Design review: a minibinder for a Marinobacter IS200 family transposase

A tryptophan sits midway along a strand of this target, an IS200 family transposase from Marinobacter, with histidines and small hydrophobic residues close by. The changes in binding described here are a computer model's judgments of predicted structures, and nothing has been measured.

Target sequence: MPRTQRFCPAGIPQHIVQRGNNRQVIFRGNSDQAFYTNLMKNYAEEHRVSLHAWVLMDNHVHFLATPETDKSISLFMQAIGRRYVRYFNRRYDRTGSLWEGRFPLCQPSCPVGGFA

Starting binder, 78 residues: QNVTRFILFIEYRTKDGETGPLRVEITSPDQAEELRRRLREMKREMSDEDMPVYKRYFREVMKDAGPEFREVFEEFFQ

Folding the sequences together gives this model.
Amino acid sequence: MPRTQRFCPAGIPQHIVQRGNNRQVIFRGNSDQAFYTNLMKNYAEEHRVSLHAWVLMDNHVHFLATPETDKSISLFMQAIGRRYVRYFNRRYDRTGSLWEGRFPLCQPSCPVGGFA
Amino acid sequence: QNVTRFILFIEYRTKDGETGPLRVEITSPDQAEELRRRLREMKREMSDEDMPVYKRYFREVMKDAGPEFREVFEEFFQ
């Protein structure tokens, strides 16, 4: 199925990138980074993702994370993405999407492949 | 590309089985030497079996980093 969600197998460390559309800035100040980090930690716990490393850059984030289930990373990214867009739009008086590509369960955006 | 402002977080496993947190906030190219020192310390403490995963991760992160920081991340590969 060409529209199926990206496969992120349980137990395999994954490198994940979440990027603003058109390379737009997603962190305009330190409180944006703090808000994102709180979401990240809360949703990692909720969706059973072990976070090993992350880098917050001005227009994207790199994660190194191990999912406990095959759906954990998709659910994690969907939750962060939706909640952060709501926050960012409200804070900066914007409407519309923030992320490059949607993160529905069937859209590609997660680099798949464990590091060994 | 050429990002010179970023926050790096790592929660790595040490050789003794402990967890070593690393948080580095970079706001200026002048902090490249500080980052180098912190990454060297982490590399010495990090569990050997985890090292290949982190090396692959930093190889990708390095592609987005400014030239001052690319050199630092390249050292981490070796």
């Amino acid at each position: 199925m060409p529209r199926t969600q990206r496969f992120c197998p349980a137990g395999i460390p994954q490198h994940i990138v979440q990027r603003g559309n058109n390379r737009q800035v997603i962190f305009r100040g330190n409180s944006d980074q703090a808000f994102y980090t709180n979401l990240m930690k809360n949703y990692a716990e909720e969706h059973r993702v072990s976070l090993h490393a992350w880098v917050l850059m001005d227009n994207h984030v790199h994660f190194l994370a191990t999912p406990e289930t095959d759906k954990s990373i998709s659910l994690f990214m969907q939750a962060i993405g939706r909640r952060y867009v709501r926050y960012f739009n409200r804070r900066y008086d914007r409407t519309g999407s923030l992320w490059e590509g949607r993160f529905p369960l069937c859209q590609p955006s997660c680099p798949v492949g464990g590091f060994a | 590309q050429n990002v010179t402002r970023f926050i790096l977080f790592i929660e790595y496993r040490t050789k003794d089985g402990e967890t070593g947190p690393l948080r580095v906030e970079i706001t200026s190219p002048d902090q490249a030497e500080e980052l180098r020192r912190r990454l060297r310390e982490m590399k010495r403490e990090m569990s050997d079996e985890d090292m290949p995963v982190y090396k692959r991760y930093f190889r990708e992160v390095m592609k987005d980093a400014g030239p001052e920081f690319r050199e630092v991340f390249e050292e981490f590969f070796q």

The binder's first strand pairs with the target's strand through backbone hydrogen bonds, from binder I7, F9 and E11 to target L56, W54 and H52 respectively. The binder's second helix lies alongside, setting its Y57 among target H15, A53, V55, H62, F63 and L64, and its D64 against target M57, H60 and H62. Every swap is made in the binder, and each step is compared with the parent, the best design so far.

Step 1 logs I10->L, E11->Y and Y54->F. Predicted affinity for the target: much worsened. Binder position 11 keeps its backbone bond to target H52 but leaves target W54, and binder F9 loses target L56. The new leucine and phenylalanine still meet target A53 and L64 respectively. These modest changes do not explain so large a drop.

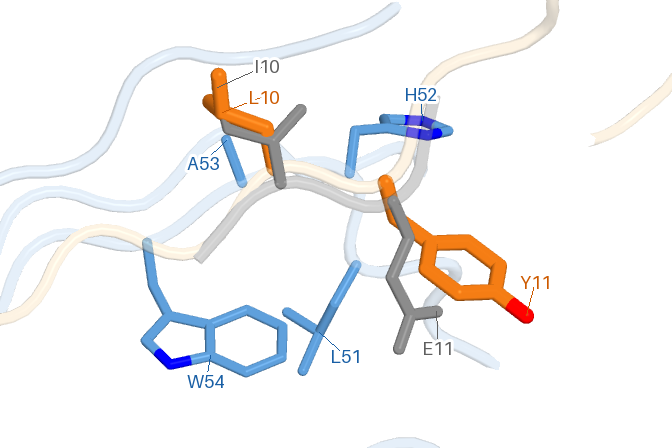
Binder swaps E11->Y and I10->L beside target H52, A53 and W54, with old side chains gray, new ones orange and target residues blue. In every panel, a dashed line is a polar contact in that particular model; the discussion ignores those that don't recur across predictions.

If P52->L, Y57->T and D64->A are introduced in step 2, the predicted verdict is severe impairment. Of the pocket that binder Y57 fills, threonine reaches only target H15, and alanine cannot make the aspartate's hydrogen bonds to target H60 and H62. Either loss could be costly. Binder position 52, in the helix, makes no lasting contact before or after.

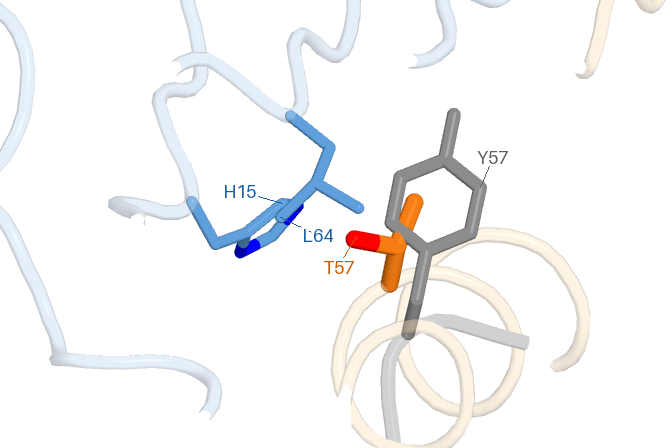
Y57->T near target H15 and L64, with the old binder laid onto the new pose.

Step 3 enters L8->A, I10->V, R56->A and Y57->E, and the computed effect is strongly unfavorable. The model finds no reliable placement for the binder. Burying a charged glutamate in the largely hydrophobic pocket is a likely cause, though the smaller residues at binder positions 8 and 10 could also loosen its strand.

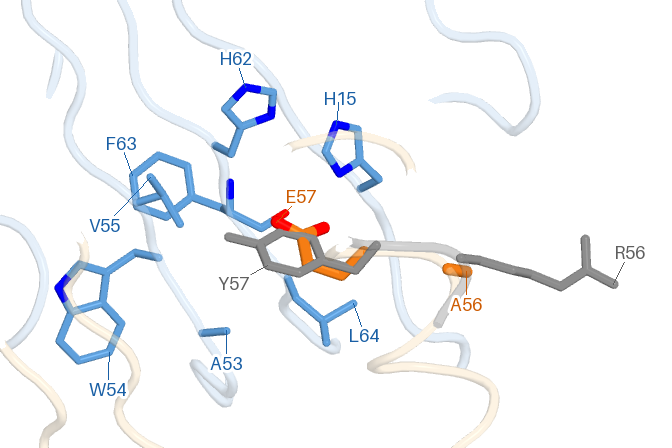
Y57->E and R56->A with target H15, A53, V55, H62 and L64.

Step 4 logs L8->M, F9->Y, R56->K and Y57->M. Predicted affinity: about maintained, so the parent stays. The methionine at binder position 57 touches target A53, W54 and H62, while the one at position 8 settles against target V55. Binder Y9 keeps the backbone bond to target W54. A flexible hydrophobic side chain seems able to stand in for the pocket's ring, perhaps helped by the added strand packing.

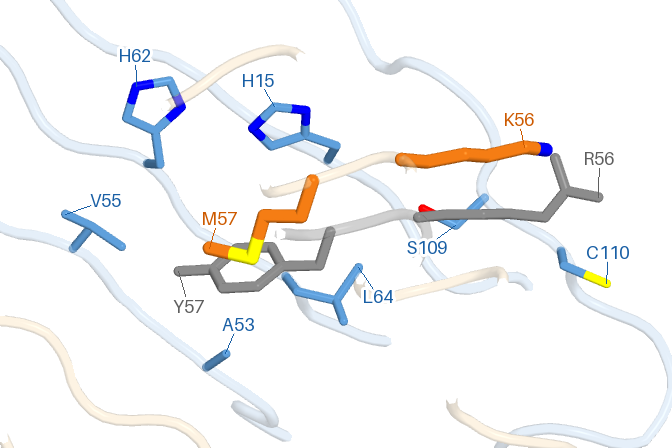
Y57->M and R56->K with target H15, A53, V55, H62 and S109.

With F6->Y, I7->V and E25->K in step 5, the predicted verdict is impairment. Binder position 6 keeps target M57 but loses V55. The shorter residue at binder position 7 trades target Q33 for packing on W54 and L56, and position 25, on the binder's second strand, stops brushing target N30. Binder D64 gains a salt bridge to target R19, apparently too little to compensate.

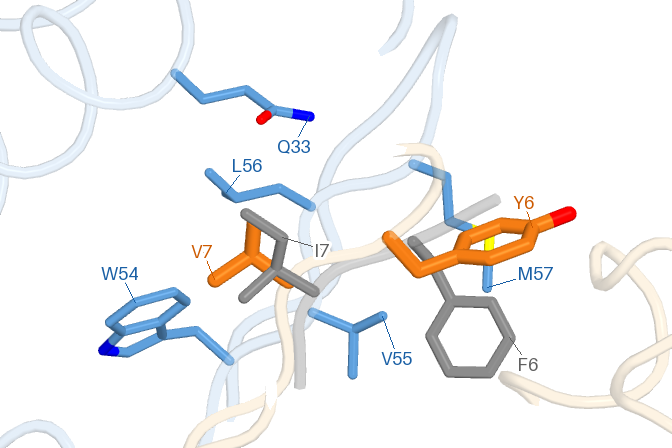
I7->V and F6->Y beside target Q33, W54, V55, L56 and M57.

Step 6 enters R5->K, F6->P, F9->Y and Y57->N, with a strongly unfavorable computed effect. No dependable complex emerges. Asparagine is small and polar for the pocket, and proline may distort the binder's strand just before it pairs with the target.

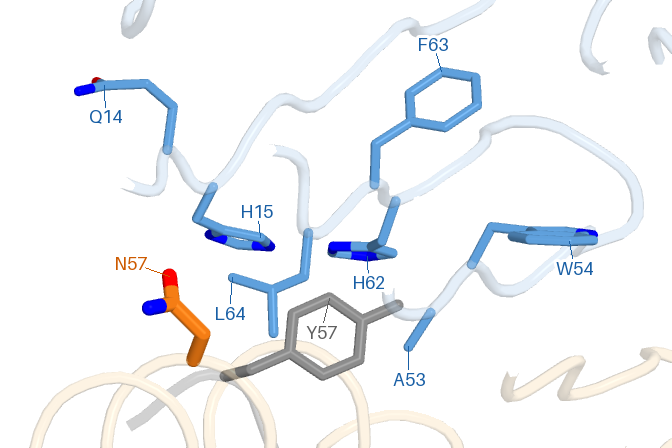
Y57->N with target H15, A53, W54, H62 and L64.

Step 7 logs I10->V, R23->F, D50->I and Y57->F. Predicted affinity: improved, and this design becomes the parent. Binder F57 fills the same pocket without the tyrosine's hydrogen bond to the backbone of target H62, so that bond looks dispensable. Two charged binder residues with no steady contact become hydrophobic ones that touch the target: F23 on the second strand meets target W54, and I50 in the helix meets target F115. Binder V10 stays on target A53. The wider hydrophobic contact may help, but no single swap can be credited.

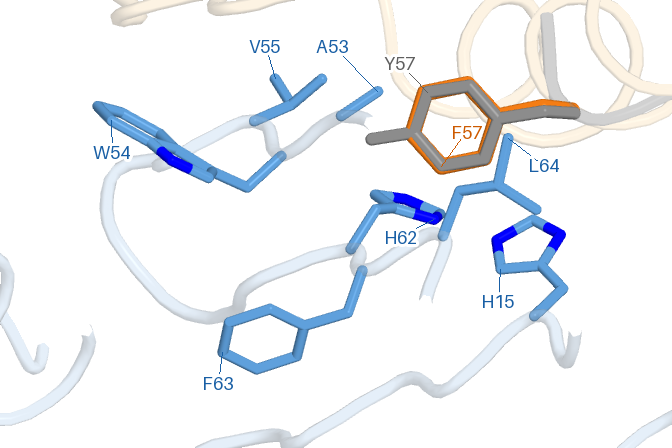
Y57->F among target H15, A53, V55, H62, F63 and L64.

If R5->Q, E49->D and Y54->M are introduced in step 8, the predicted verdict is little change, and the parent stays. Methionine covers target L64 and F115 as binder Y54 does. Binder positions 5 and 49 only graze the target in either form, which may explain their tolerance.

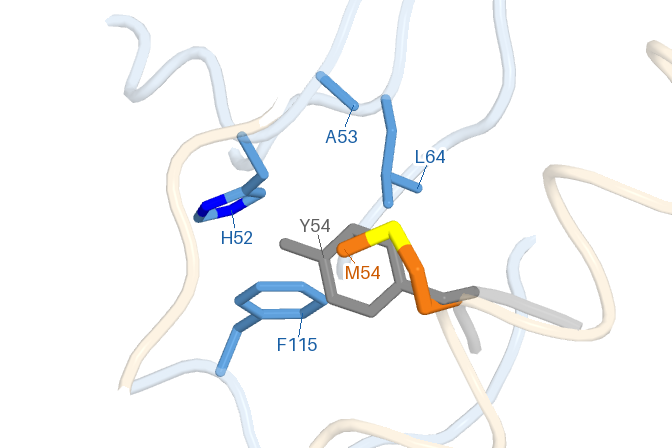
Y54->M near target H52, A53, L64 and F115.

Step 9 enters E25->T, R56->A, M62->L and D64->E, and the computed effect is unfavorable. The longer acid at binder position 64 reaches target R19 and still bonds to H60, but gives up H62 and M57. Aspartate's shorter reach may suit the histidine pair better. Binder positions 25 and 56 also lose target N30 and S109 respectively, while position 62 stays clear of the interface.

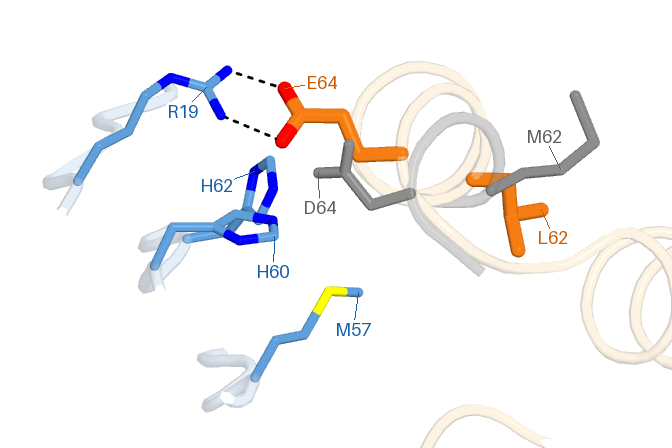
D64->E and M62->L with target R19, M57, H60 and H62.

Step 10 logs R5->A, I7->V, F9->Q and E11->M. Predicted affinity: much worsened. The binder's backbone bonds to target L56, W54 and H52 all disappear, although its V7 and Q9 still touch target W54. The strands come unpaired, a plausible reason for the drop and a reminder that side chains can decide whether backbones meet.

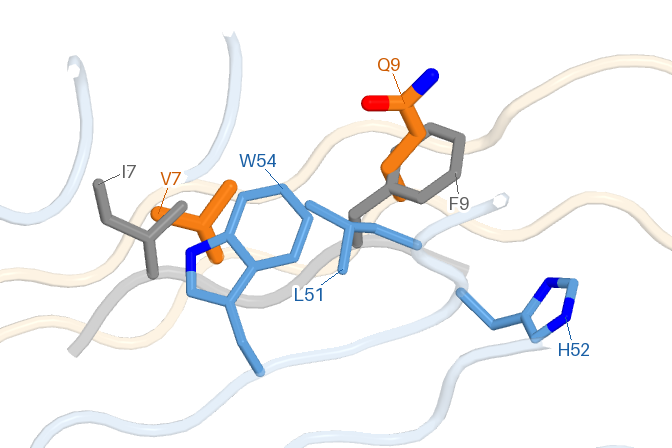
I7->V and F9->Q beside target L51, H52 and W54, with the old binder laid onto the new pose.

With Q1->V, F6->L, Y54->W and R56->L in step 11, the predicted verdict is severe impairment. The binder's new tryptophan adds target H52 and A53 to its contacts, yet binder D64 loses target M57 and its bond to H60, and binder V53 leaves target L64. The bulky ring may be displacing the helix. Binder position 6 also loses target M57, position 1 exchanges a bond to target N59 for packing on R23, and position 56 stays on target S109.

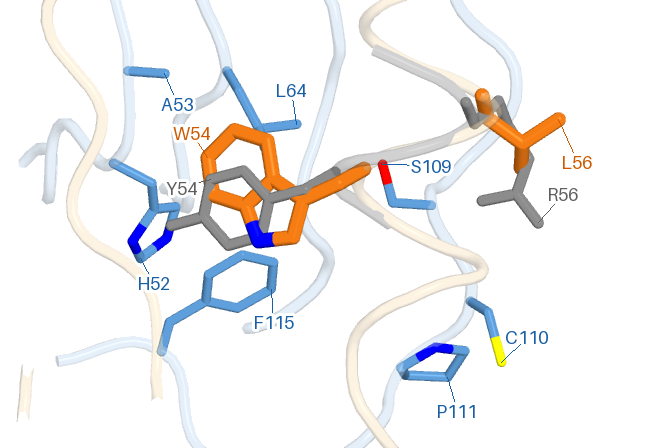
Y54->W and R56->L with target H52, A53, L64, S109 and F115.

Step 12 enters V10->I, E11->K and E25->D, with a strongly unfavorable computed effect. The binder still packs against target A53 and bonds to the backbone of H52. Only the faint touch from binder position 25 to target N30 goes, so the contacts leave the size of this result unexplained.

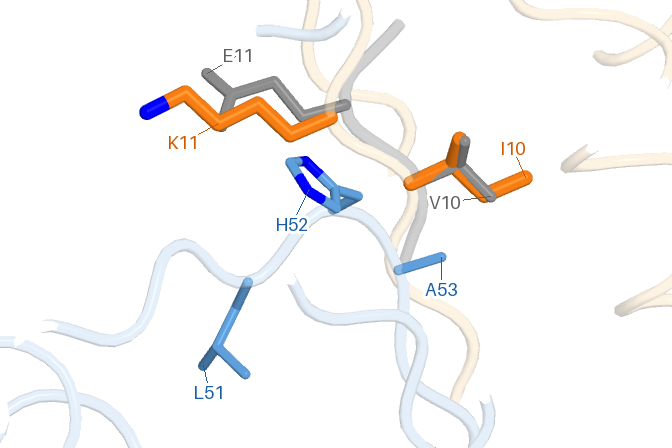
E11->K and V10->I beside target L51, H52 and A53.

Step 13 logs V3->I, E11->K and R56->K. Predicted affinity: about maintained, with no new parent. Binder I3, in the opening loop, stays on target M57, and binder K56 trades packing on target S109 for a bond to the backbone of P108. Binder K11 again keeps its bond to target H52. Its tolerance here shifts suspicion for step 12 toward V10->I or E25->D, unless the other swaps mask a cost.

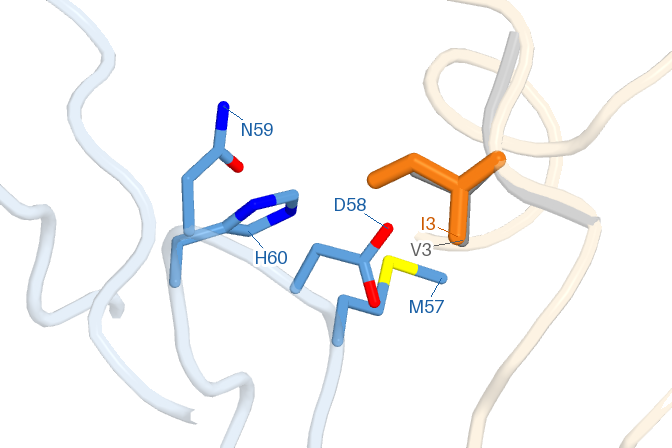
V3->I near target M57, D58, N59 and H60.

If Q1->L, E49->K and D64->N are introduced in step 14, the predicted verdict is impairment. Asparagine has aspartate's shape and still rests on target M57 and H60, but the hydrogen bonds to H60 and H62 vanish, suggesting that the histidines prefer a carboxylate. The binder also loses the bond from position 1 to target N59 and a glancing contact from position 49 to target G114.

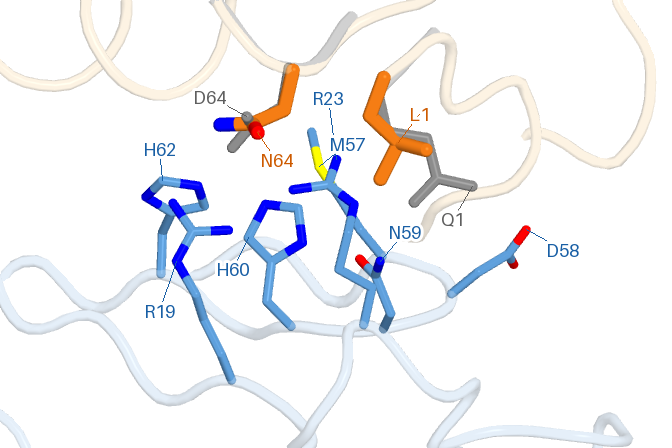
D64->N and Q1->L with target M57, N59, H60 and H62.

Step 15 enters E11->R, F23->I and D64->L, and the computed effect is strongly unfavorable. The binder cannot be placed with confidence. Leucine has no way to hydrogen bond with the target's histidines, which may contribute, as may the loss of the binder's F23 ring beside target W54.

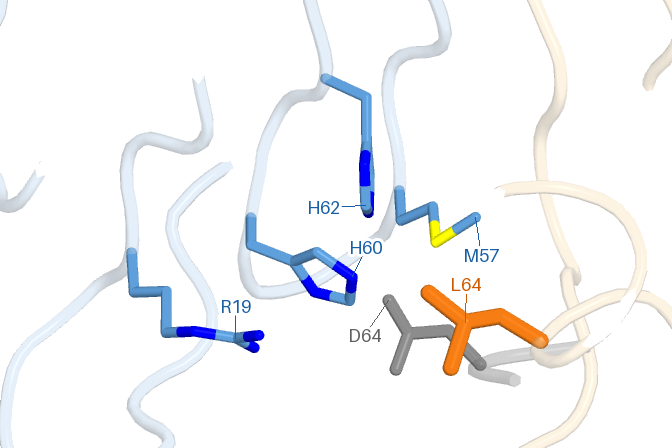
D64->L with target R19, M57, H60 and H62.

Step 16 logs R5->E, R13->P, F23->R and I50->V. Predicted affinity: about maintained, and the parent stays. Binder positions 23 and 7 lose target W54, while binder V50 covers target G114 and F115 and binder E49 bonds to the backbone of G114. Binder positions 5 and 13 remain peripheral. The F23 ring thus seems optional, at least when contacts grow near the target's C-terminal end.

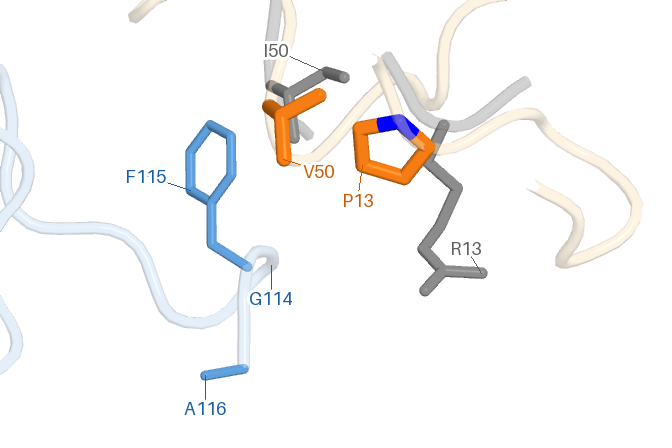
I50->V and R13->P beside target G114, F115 and A116.

With R56->A, A65->L and G66->A in step 17, the predicted verdict is improvement, giving a new parent. Binder position 56 lets go of target S109, and L65, in the loop after the helix, just brushes target M57. Binder A66 makes no steady contact. Elsewhere, binder V53 gains target P13 and binder Y54 gains target H52, while binder F6 loses target M57. The new side chains add so little contact that the benefit may be indirect, through a steadier loop or a better seated helix.

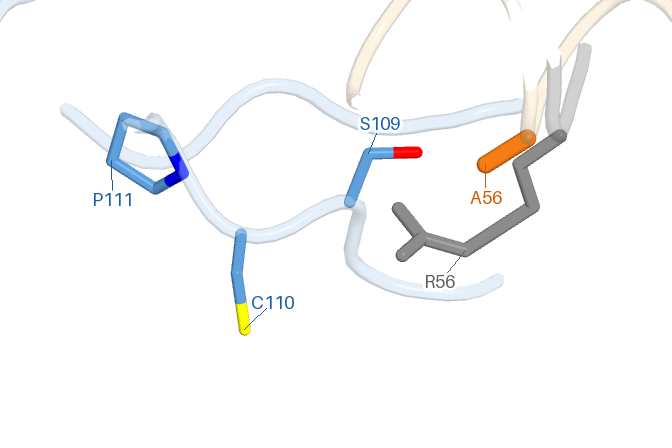
R56->A near target S109, C110 and P111.

Step 18 enters F9->V, E11->L and Y54->E, with a roughly neutral computed effect, so the parent stays. The binder shifts, its E54 hardly reaches target L64, and its V10 and V53 lose target A53 and L64 respectively. However, its V9 and L11 keep their backbone bonds and both pack against target W54. In contrast with step 10, the strands stay paired, which may be why these swaps are tolerated.

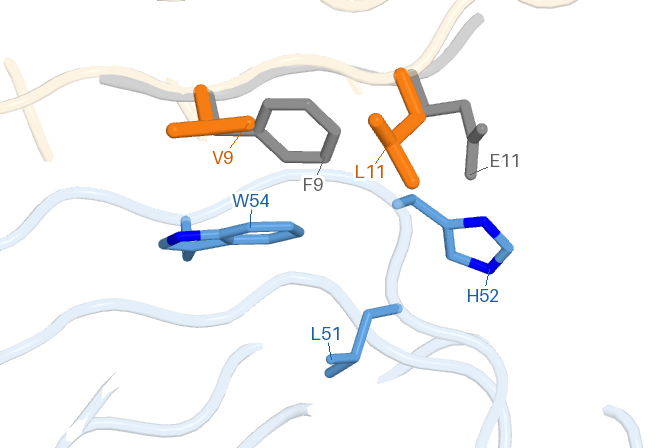
F9->V and E11->L beside target L51, H52 and W54.

Step 19 logs R5->Q, Y54->F, F57->Q and D64->N. Predicted affinity: much worsened. The model settles on no credible arrangement. A polar amide in the pocket and the removal of the acid facing the target's histidines both echo earlier losses, though their shares cannot be separated.

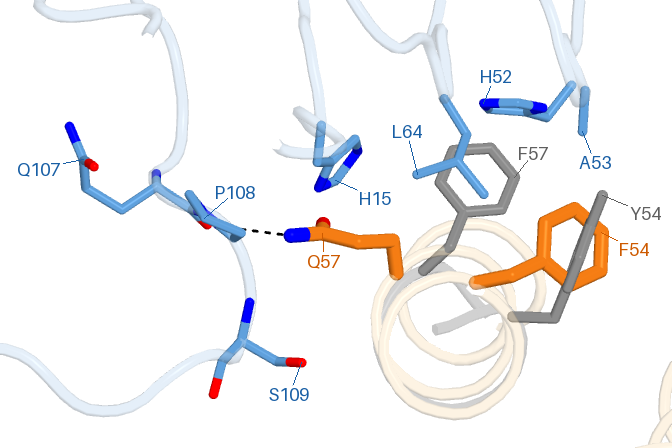
F57->Q and Y54->F with target H15, H52, A53 and L64.

The best design overall comes from step 17 and carries I10->V, R23->F, D50->I, R56->A, Y57->F, A65->L and G66->A. Its modelled interface is confident, and it is predicted to bind far better than the start.

Final binder: QNVTRFILFVEYRTKDGETGPLFVEITSPDQAEELRRRLREMKREMSDEIMPVYKAFFREVMKDLAPEFREVFEEFFQ

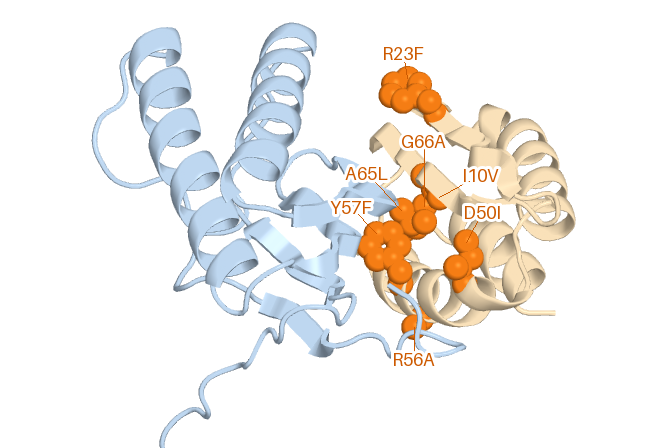
The whole final complex, with the target pale blue, the binder pale orange and side chains that differ from the start as orange spheres.

For this target, the predictions favor a binder strand whose positions 7, 9 and 11 pair with target L56, W54 and H52. They lean toward F6, I7 and V10 along that strand, while binder positions 9 and 11 accept some variation when the pairing survives. On the helix, they favor a large hydrophobic residue at binder position 57 for the pocket around target H15, A53, V55, H62, F63 and L64. The best design uses phenylalanine there, with binder V53, Y54, E60 and V61 packing around it. They also favor aspartate at binder position 64, facing target H60 and H62. Because the swaps come in groups, these preferences are inferences. Every design with a small polar, amide or charged residue at binder position 57, or a replacement for binder F6, I7, E25 or D64, is predicted to bind less well than its parent, so those are the changes to avoid, along with any that unpair the strands.